Interviewer: The target is the DUF6824 domain-containing protein from Skeletonema marinoi.

Target sequence: MPPPTPIHPPFDNTVDVILRGESGYNVQRSAGNVTFRDVCITLRTSVKAKRLNEDKKKKMCREVMKAITCEGGRFVEYNGTNYVELLDDVALPIIFNQED

Starting antibody Fv, numbered sequentially along each chain: VH: EVQLQESGPSLVKPSQTLSLTCSVTGDSETIGYHSWIRKFPGNKLEYMGYITQGGRTNYHPSLKSRISITRDTSKNQHYLQLSSVTTEDTATYYCANRSLDYWGEGTLVTVSA VL: DIVLTQSPATLSVTPGDSVSLSCRASQSVDFLLHWYQQKSHESPRLLIKYASQLYSGIPSRFSGSGSGTDFTLSINSVETEDFGMYFCQQMYDNPKTFGGGTKLEIK

Predicted starting complex, target first:
């Protein structure tokens, strides 16, 4: 398989969200990841139901993704060398599994 | 504490280019992208556009042919240029961060012959 | 462009009254709506983000509700420092837009 193409324009921690492949200080403090967590918390707090059905949880995840992409942000992973953009069908399941 | 301050001329003649600078001071760890907003007489607010730290821009469609937002990360500044101004561009101009929780004090720019 | 229509344009109240300000969007903006206060000769001040999240340092008498197209800012027991302009703003789609504002005034 050809190697993944690095993200273009280059990774921008002010808007882009690292979903996997990196952890620690930069993920915790970058404006992109801070915004992502804030949106997730806000949406989860606004829902009164103790459990979300799968359809509602997927809708919430798409709303989170919209909040990021509307501001020019992208969902990426770090592969040890480069940041690579995650397509929606890869990013959504990752976000879905992170939602409690 | 993050602080933003607009600077530039307060009077611009019609057909000239309006140029403003936003200087950011304080802790920059949470900066996000930079925005320009203006408030017209009569309390109407217009979001003009933004620039990310990586240099990607987004502009209000009505301004797209006349607006340029740029930045100098080494000086922690970003800049607004609006060409071919008319009296309808008279407004108070603000810079702000991504979440619009930090705003500059604003600078009134009057476009007058 | 997404149009945000705020009502009423002016709301005259006595300190101690509780009030609700309306913002209606021309299309769904999900939860991506923020509320700002602006007093004379001041910059806008963020009150509520993402429809319902109270911003740090804002008094708890402020609250926000709504999603989709209909949003409400509530002020429980208005204080004298609360008089001024209130704007809603959507972050759902570009261009980002503000409502026309509601003036909260003493009377």
């Amino acid at each position: 398989m050809p190697p993944p193409t690095p993200i273009h324009p280059p990774f921008d921690n002010t808007v882009d969200v690292i979903l996997r492949g990196e952890s620690g200080y930069n993920v915790q403090r970058s404006a992109g990841n801070v915004t992502f967590r804030d949106v997730c918390i806000t949406l989860r707090t606004s829902v009164k139901a103790k459990r979300l059905n799968e359809d509602k949880k997927k809708k919430m995840c798409r709303e989170v993704m919209k909040a990021i992409t509307c501001e020019g942000g992208r969902f990426v992973e770090y592969n040890g060398t480069n940041y690579v953009e995650l397509l929606d069908d890869v990013a959504l399941p990752i976000i879905f599994n992170q939602e409690d | 504490e993050v602080q933003l301050q607009e600077s530039g001329p307060s009077l611009v003649k019609p057909s000239q280019t309006l140029s403003l600078t936003c200087s950011v001071t304080g802790d920059s760890e949470t900066i996000g992208y930079h925005s320009w907003i203006r408030k017209f007489p009569g309390n109407k607010l217009e979001y003009m556009g933004y620039i990310t730290q990586g240099g990607r821009t987004n502009y209000h469609p009505s301004l797209k042919s006349r607006i340029s937002i740029t930045r100098d990360t080494s000086k922690n500044q970003h800049y607004l240029q609006l060409s071919s101004v008319t009296t309808e561009d008279t407004a108070t101009y603000y810079c702000a961060n991504r979440s619009l929780d930090y705003w500059g004090e604003g600078t009134l720019v009057t476009v007058s012959a | 462009d997404i149009v945000l229509t705020q009502s009423p344009a002016t709301l005259s109240v006595t300190p101690g009254d509780s009030v609700s300000l309306s913002c209606r969007a021309s299309q769904s903006v999900d939860f991506l709506l923020h509320w700002y206060q602006q007093k004379s000769h001041e910059s806008p001040r963020l009150l509520i983000k993402y429809a319902s999240q109270l911003y740090s340092g804002i008094p708890s008498r402020f609250s926000g509700s709504g999603s989709g197209t209909d949003f409400t800012l509530s002020i429980n027991s208005v204080e004298t420092e609360d008089f001024g302009m209130y704007f809603c703003q959507q972050m759902y789609d570009n261009p980002k837009t503000f409502g026309g504002g509601t003036k909260l005034e003493i009377k």

Designer: Every structure and outcome here is a computed prediction, not a laboratory measurement.

Interviewer: Does VH Q53->G retain, exceed or fall short of the starting design's binding?

Designer: It exceeds it in the prediction and becomes the parent sequence. This CDR-H2 position stops packing against target T14 but keeps its backbone hydrogen bond there. Glycine's flexibility may help the loop settle, since VH R56 gains a salt bridge to target D12.

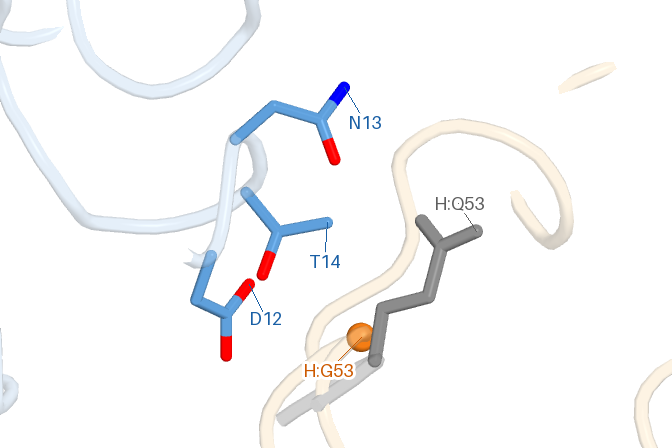
VH Q53->G near target D12, N13 and T14, with the old side chain gray, the new orange and the target blue. Here and below, any dashes link polar atoms that lie close in one sampled model; the text follows the consensus of the predictions, so the two can differ.

Interviewer: Any binding penalty from VH G32->R, VH G53->Y and VL Y50->L?

Designer: Yes, a large predicted penalty. VH Y53 packs against target T14 but forfeits the backbone hydrogen bond, while VH R32 only grazes T14. In CDR-L2, leucine keeps target T42 and loses V39. The substitutions come together, so none takes the blame alone.

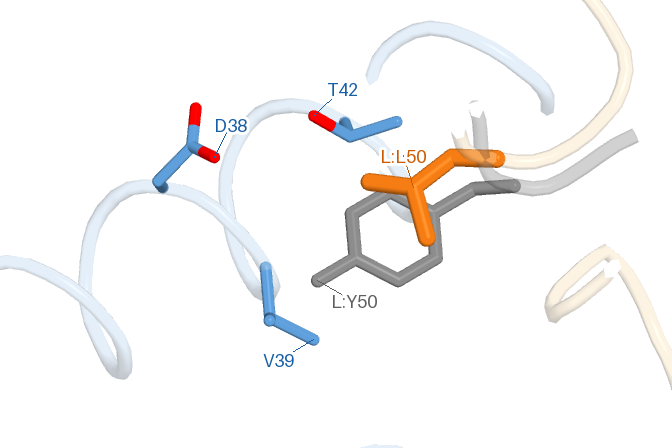
VL Y50->L beside target D38, V39 and T42.

Interviewer: Is the design with VH R98->F, VL D30->E and VL L32->Y worse at binding than the parent sequence?

Designer: Yes, it is predicted to be far worse, with no reliable bound arrangement. In the parent sequence, VH R98 forms a salt bridge with target E71, VL D30 lies against E63 and VL L32 against A67. The new aromatic rings might crowd the interface, but there are no dependable contacts to check.

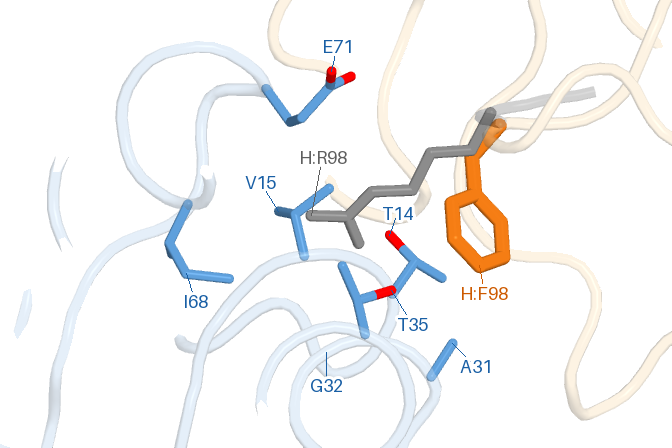
VH R98->F with nearby target residues, including T14, V15, T35 and E71.

Interviewer: Is VH G32->H predicted to give the better binder?

Designer: Yes, and it becomes the parent sequence. The CDR-H1 glycine only brushes target T14, and histidine makes no consistent contact here, so the benefit may be indirect. Elsewhere, VL D30 gains a salt bridge to target K59 and VH Y50 packs against target G72, though some other contacts disappear.

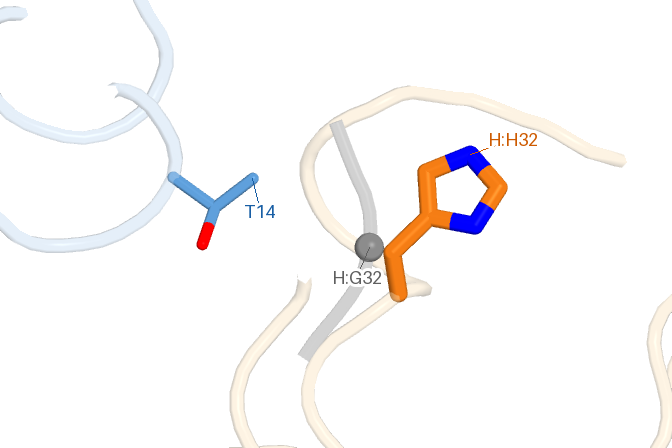
VH G32->H near target T14.

Interviewer: How does VH T52->I compare with the parent sequence in affinity?

Designer: Its predicted affinity falls far short. Both side chains pack against target V15, but isoleucine lacks the hydroxyl to hydrogen bond with target D12. VH R56 also loses its salt bridge to D12, so loosening that polar cluster probably hurts in this background.

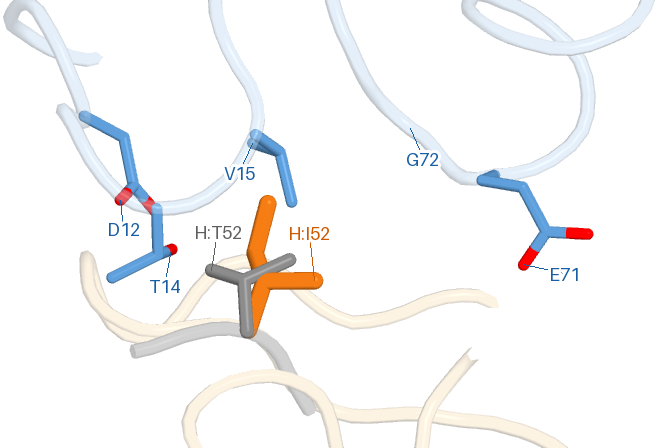
VH T52->I among target D12, T14, V15, E71 and G72.

Interviewer: Is binding lower or higher after VH G53->S?

Designer: Much lower, as modelled. Serine packs against target T14 and hydrogen bonds to it, replacing glycine's backbone bond. Those contacts don't explain so large a drop; perhaps the loop prefers a shape that glycine adopts most easily.

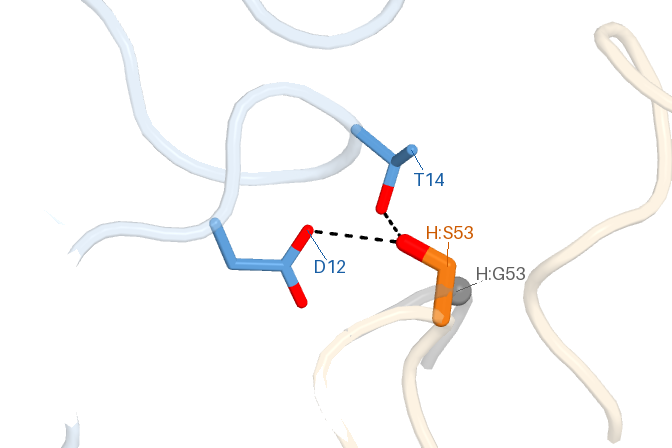
VH G53->S beside target D12 and T14.

Interviewer: Do VH Y50->N, VL S52->D and VL N94->Q together retain the parent sequence's binding?

Designer: They fall short in the prediction. VH Y50 packs against target E71 and G72 and hydrogen bonds to the G72 backbone, all of which asparagine gives up. VL D52 adds a hydrogen bond to target S46, and VL Q94 preserves the one to the target C70 backbone. The missing ring is a plausible cause, though this design doesn't isolate it.

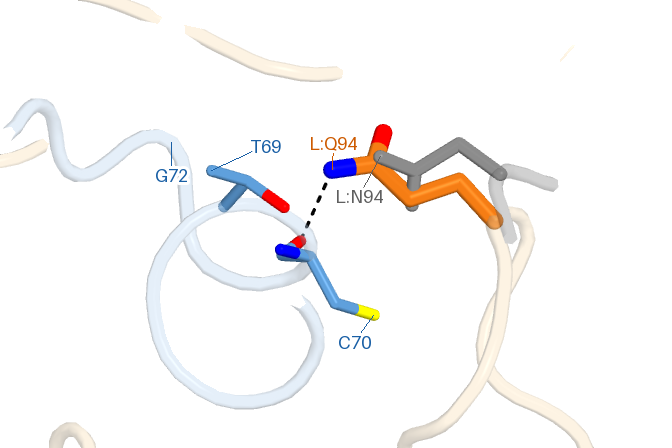
VL N94->Q near target T69, C70 and G72.

Interviewer: Any penalty from VH Y50->V alone?

Designer: Yes, a penalty is predicted. Valine also loses touch with the target, and VH Y33 lets go of target E71. This position seems to need tyrosine's reach, and perhaps its support for the VH Y33 ring.

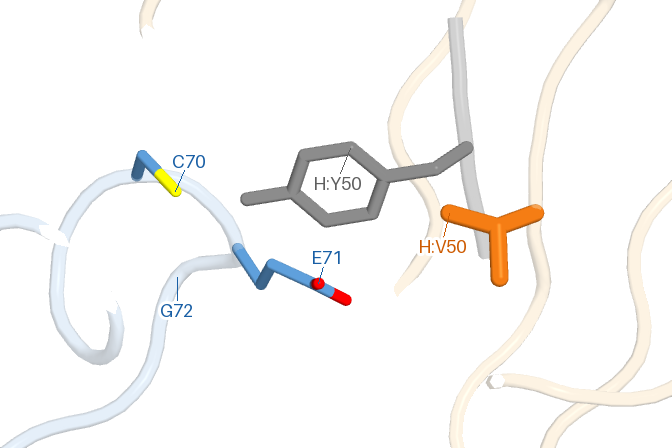
VH Y50->V near target C70, E71 and G72.

Interviewer: Is binding worse with VH G53->E, VL L32->F and VL Y50->N?

Designer: Yes, far worse in the prediction, which finds no trustworthy complex. The design replaces the glycine bonded to target T14, enlarges the leucine nestled against target L43, K66 and A67, and removes the ring lying on target T42 and L43. Any of these could contribute.

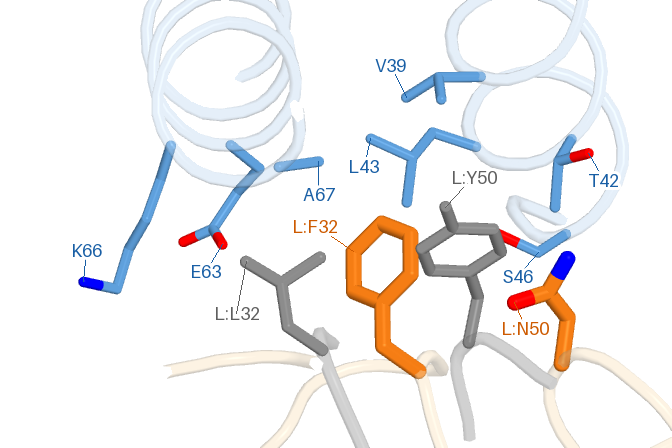
VL L32->F and VL Y50->N near target T42, L43, S46, K66 and A67.

Interviewer: Is the design with VL D30->G, VL D93->E and VL N94->R predicted to bind better?

Designer: Yes, and all three pass into the parent sequence. Glycine gives up a salt bridge with target K59 but removes a negative charge beside target E63, where VL F31 and L32 gain contacts. In CDR-L3, the longer glutamate reaches target K66 for a salt bridge. Arginine packs against target C70 and moves the hydrogen bond from that residue's backbone to T69's. Better charge matching may help, but the credit can't be divided.

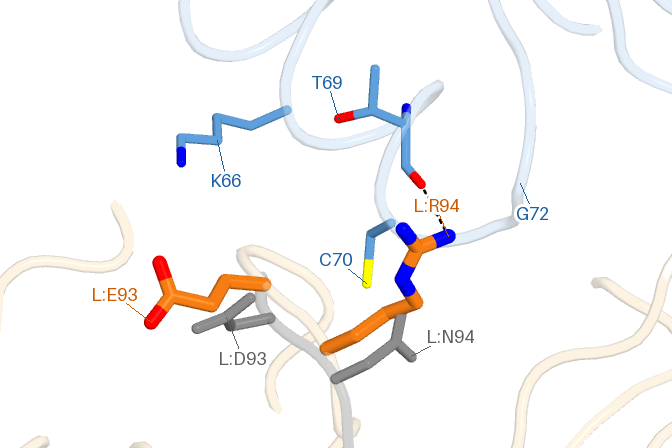
VL N94->R and VL D93->E near target K66, T69, C70 and G72.

Interviewer: How does affinity compare with VH R98->P, VL S52->T and VL Y55->H?

Designer: It is expected to match the parent sequence closely, so that sequence stays. Proline in CDR-H3 loses the packing on target T35 and the salt bridge to E71. VL T52 hydrogen bonds to target S46 and packs against K48, while VL position 55 stays out of contact. Gains and losses may cancel, or each may matter little.

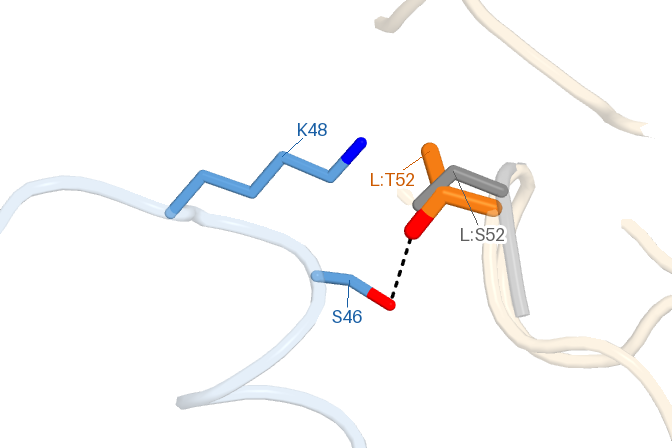
VL S52->T beside target S46 and K48.

Interviewer: Is binding lower or higher after VH T52->I, VL Q53->P and VL Y92->E?

Designer: Neither; it is predicted to be essentially the same, and nothing carries forward. Isoleucine again costs the bonds to target D12. VL P53 trades a hydrogen bond to target S46 for packing, and VL E92 takes over the salt bridge to target K66 from VL E93. These substitutions, or the newer parent sequence, may cushion isoleucine's earlier penalty.

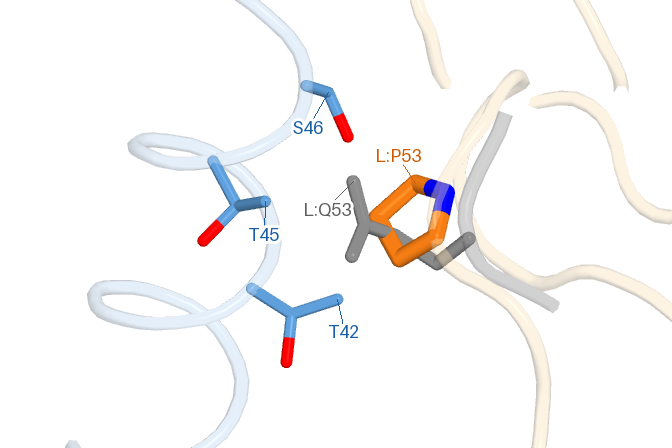
VL Q53->P beside target T42, T45 and S46.

Interviewer: Is binding retained with VL L32->V, VL K49->Q and VL Y92->Q?

Designer: It falls short, as computed. In CDR-L1, leucine touches target L43, E63, K66 and A67, whereas the shorter valine reaches only A67. Framework VL K49 has little contact to lose, and VL Q92 still packs against target K66. Poorer filling at VL 32 is the likeliest explanation, though it isn't isolated.

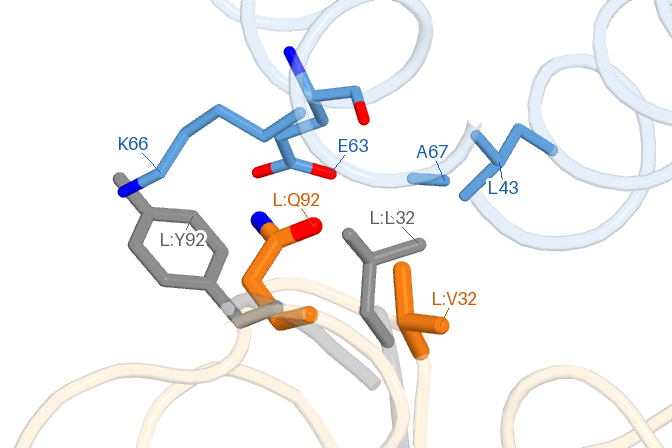
VL L32->V and VL Y92->Q near target L43, E63, K66 and A67.

Interviewer: Any penalty from VL Y55->H alone?

Designer: None is predicted, and no bonus either, so tyrosine stays. Neither ring at this CDR-L2 position engages the target consistently.

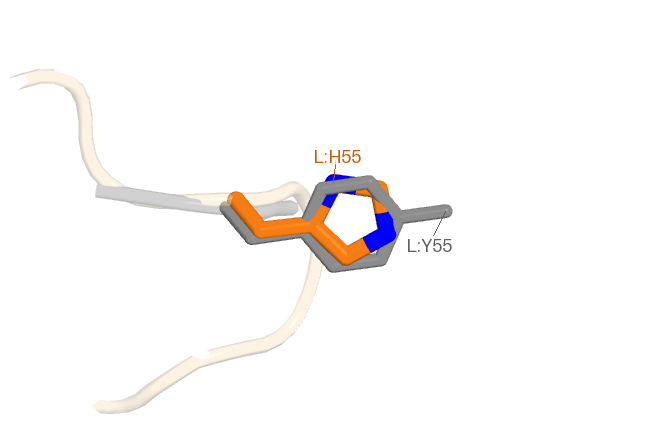
VL Y55->H, with no target residue close enough to draw.

Interviewer: Is VH R98->P alone worse at binding?

Designer: No, its predicted binding is comparable, and arginine stays. The packing on target T35 and salt bridge to E71 vanish, but VH Y33 gains a hydrogen bond to E71 that may compensate. The salt bridge appears dispensable here.

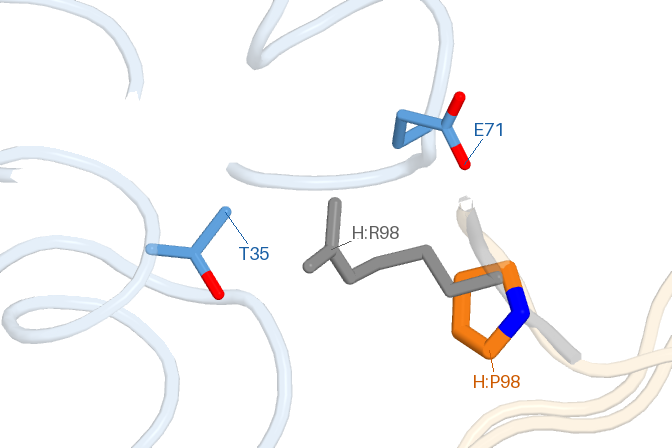
VH R98->P near target T35 and E71.

Interviewer: Which design is best overall?

Designer: The one carrying VH G32->H, VH Q53->G, VL D30->G, VL D93->E and VL N94->R. It is predicted to bind far better than the start, through a confidently modelled interface.

Its sequence is: VH: EVQLQESGPSLVKPSQTLSLTCSVTGDSETIHYHSWIRKFPGNKLEYMGYITGGGRTNYHPSLKSRISITRDTSKNQHYLQLSSVTTEDTATYYCANRSLDYWGEGTLVTVSA VL: DIVLTQSPATLSVTPGDSVSLSCRASQSVGFLLHWYQQKSHESPRLLIKYASQLYSGIPSRFSGSGSGTDFTLSINSVETEDFGMYFCQQMYERPKTFGGGTKLEIK

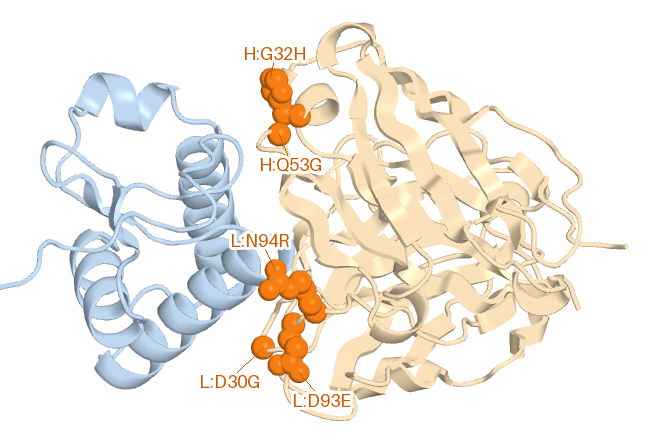
The final complex, with the target pale blue, the binder pale orange and the changed side chains as orange spheres.

Interviewer: What does this target want from a binder?

Designer: Along the target's D12 to D16 loop, the predictions favor glycine at VH 53 and threonine's hydroxyl at VH 52, with VH R56 pairing with both aspartates. They also prefer histidine to glycine at VH 32. Target E71 and G72 suit the tyrosines at VH 33 and 50.

On the target's helices, they favor leucine at VL 32, flanked by aromatic VL F31 and Y50. As a set, they favor glycine at VL 30 near target E63, glutamate at VL 93 facing target K66, and arginine at VL 94 against target C70.

VH 98 tolerates proline, and VL 55 histidine. The predictions argue against adding a side chain at VH 53 or shrinking VH Y50 and, less firmly, against resizing VL L32 or replacing VL Y50.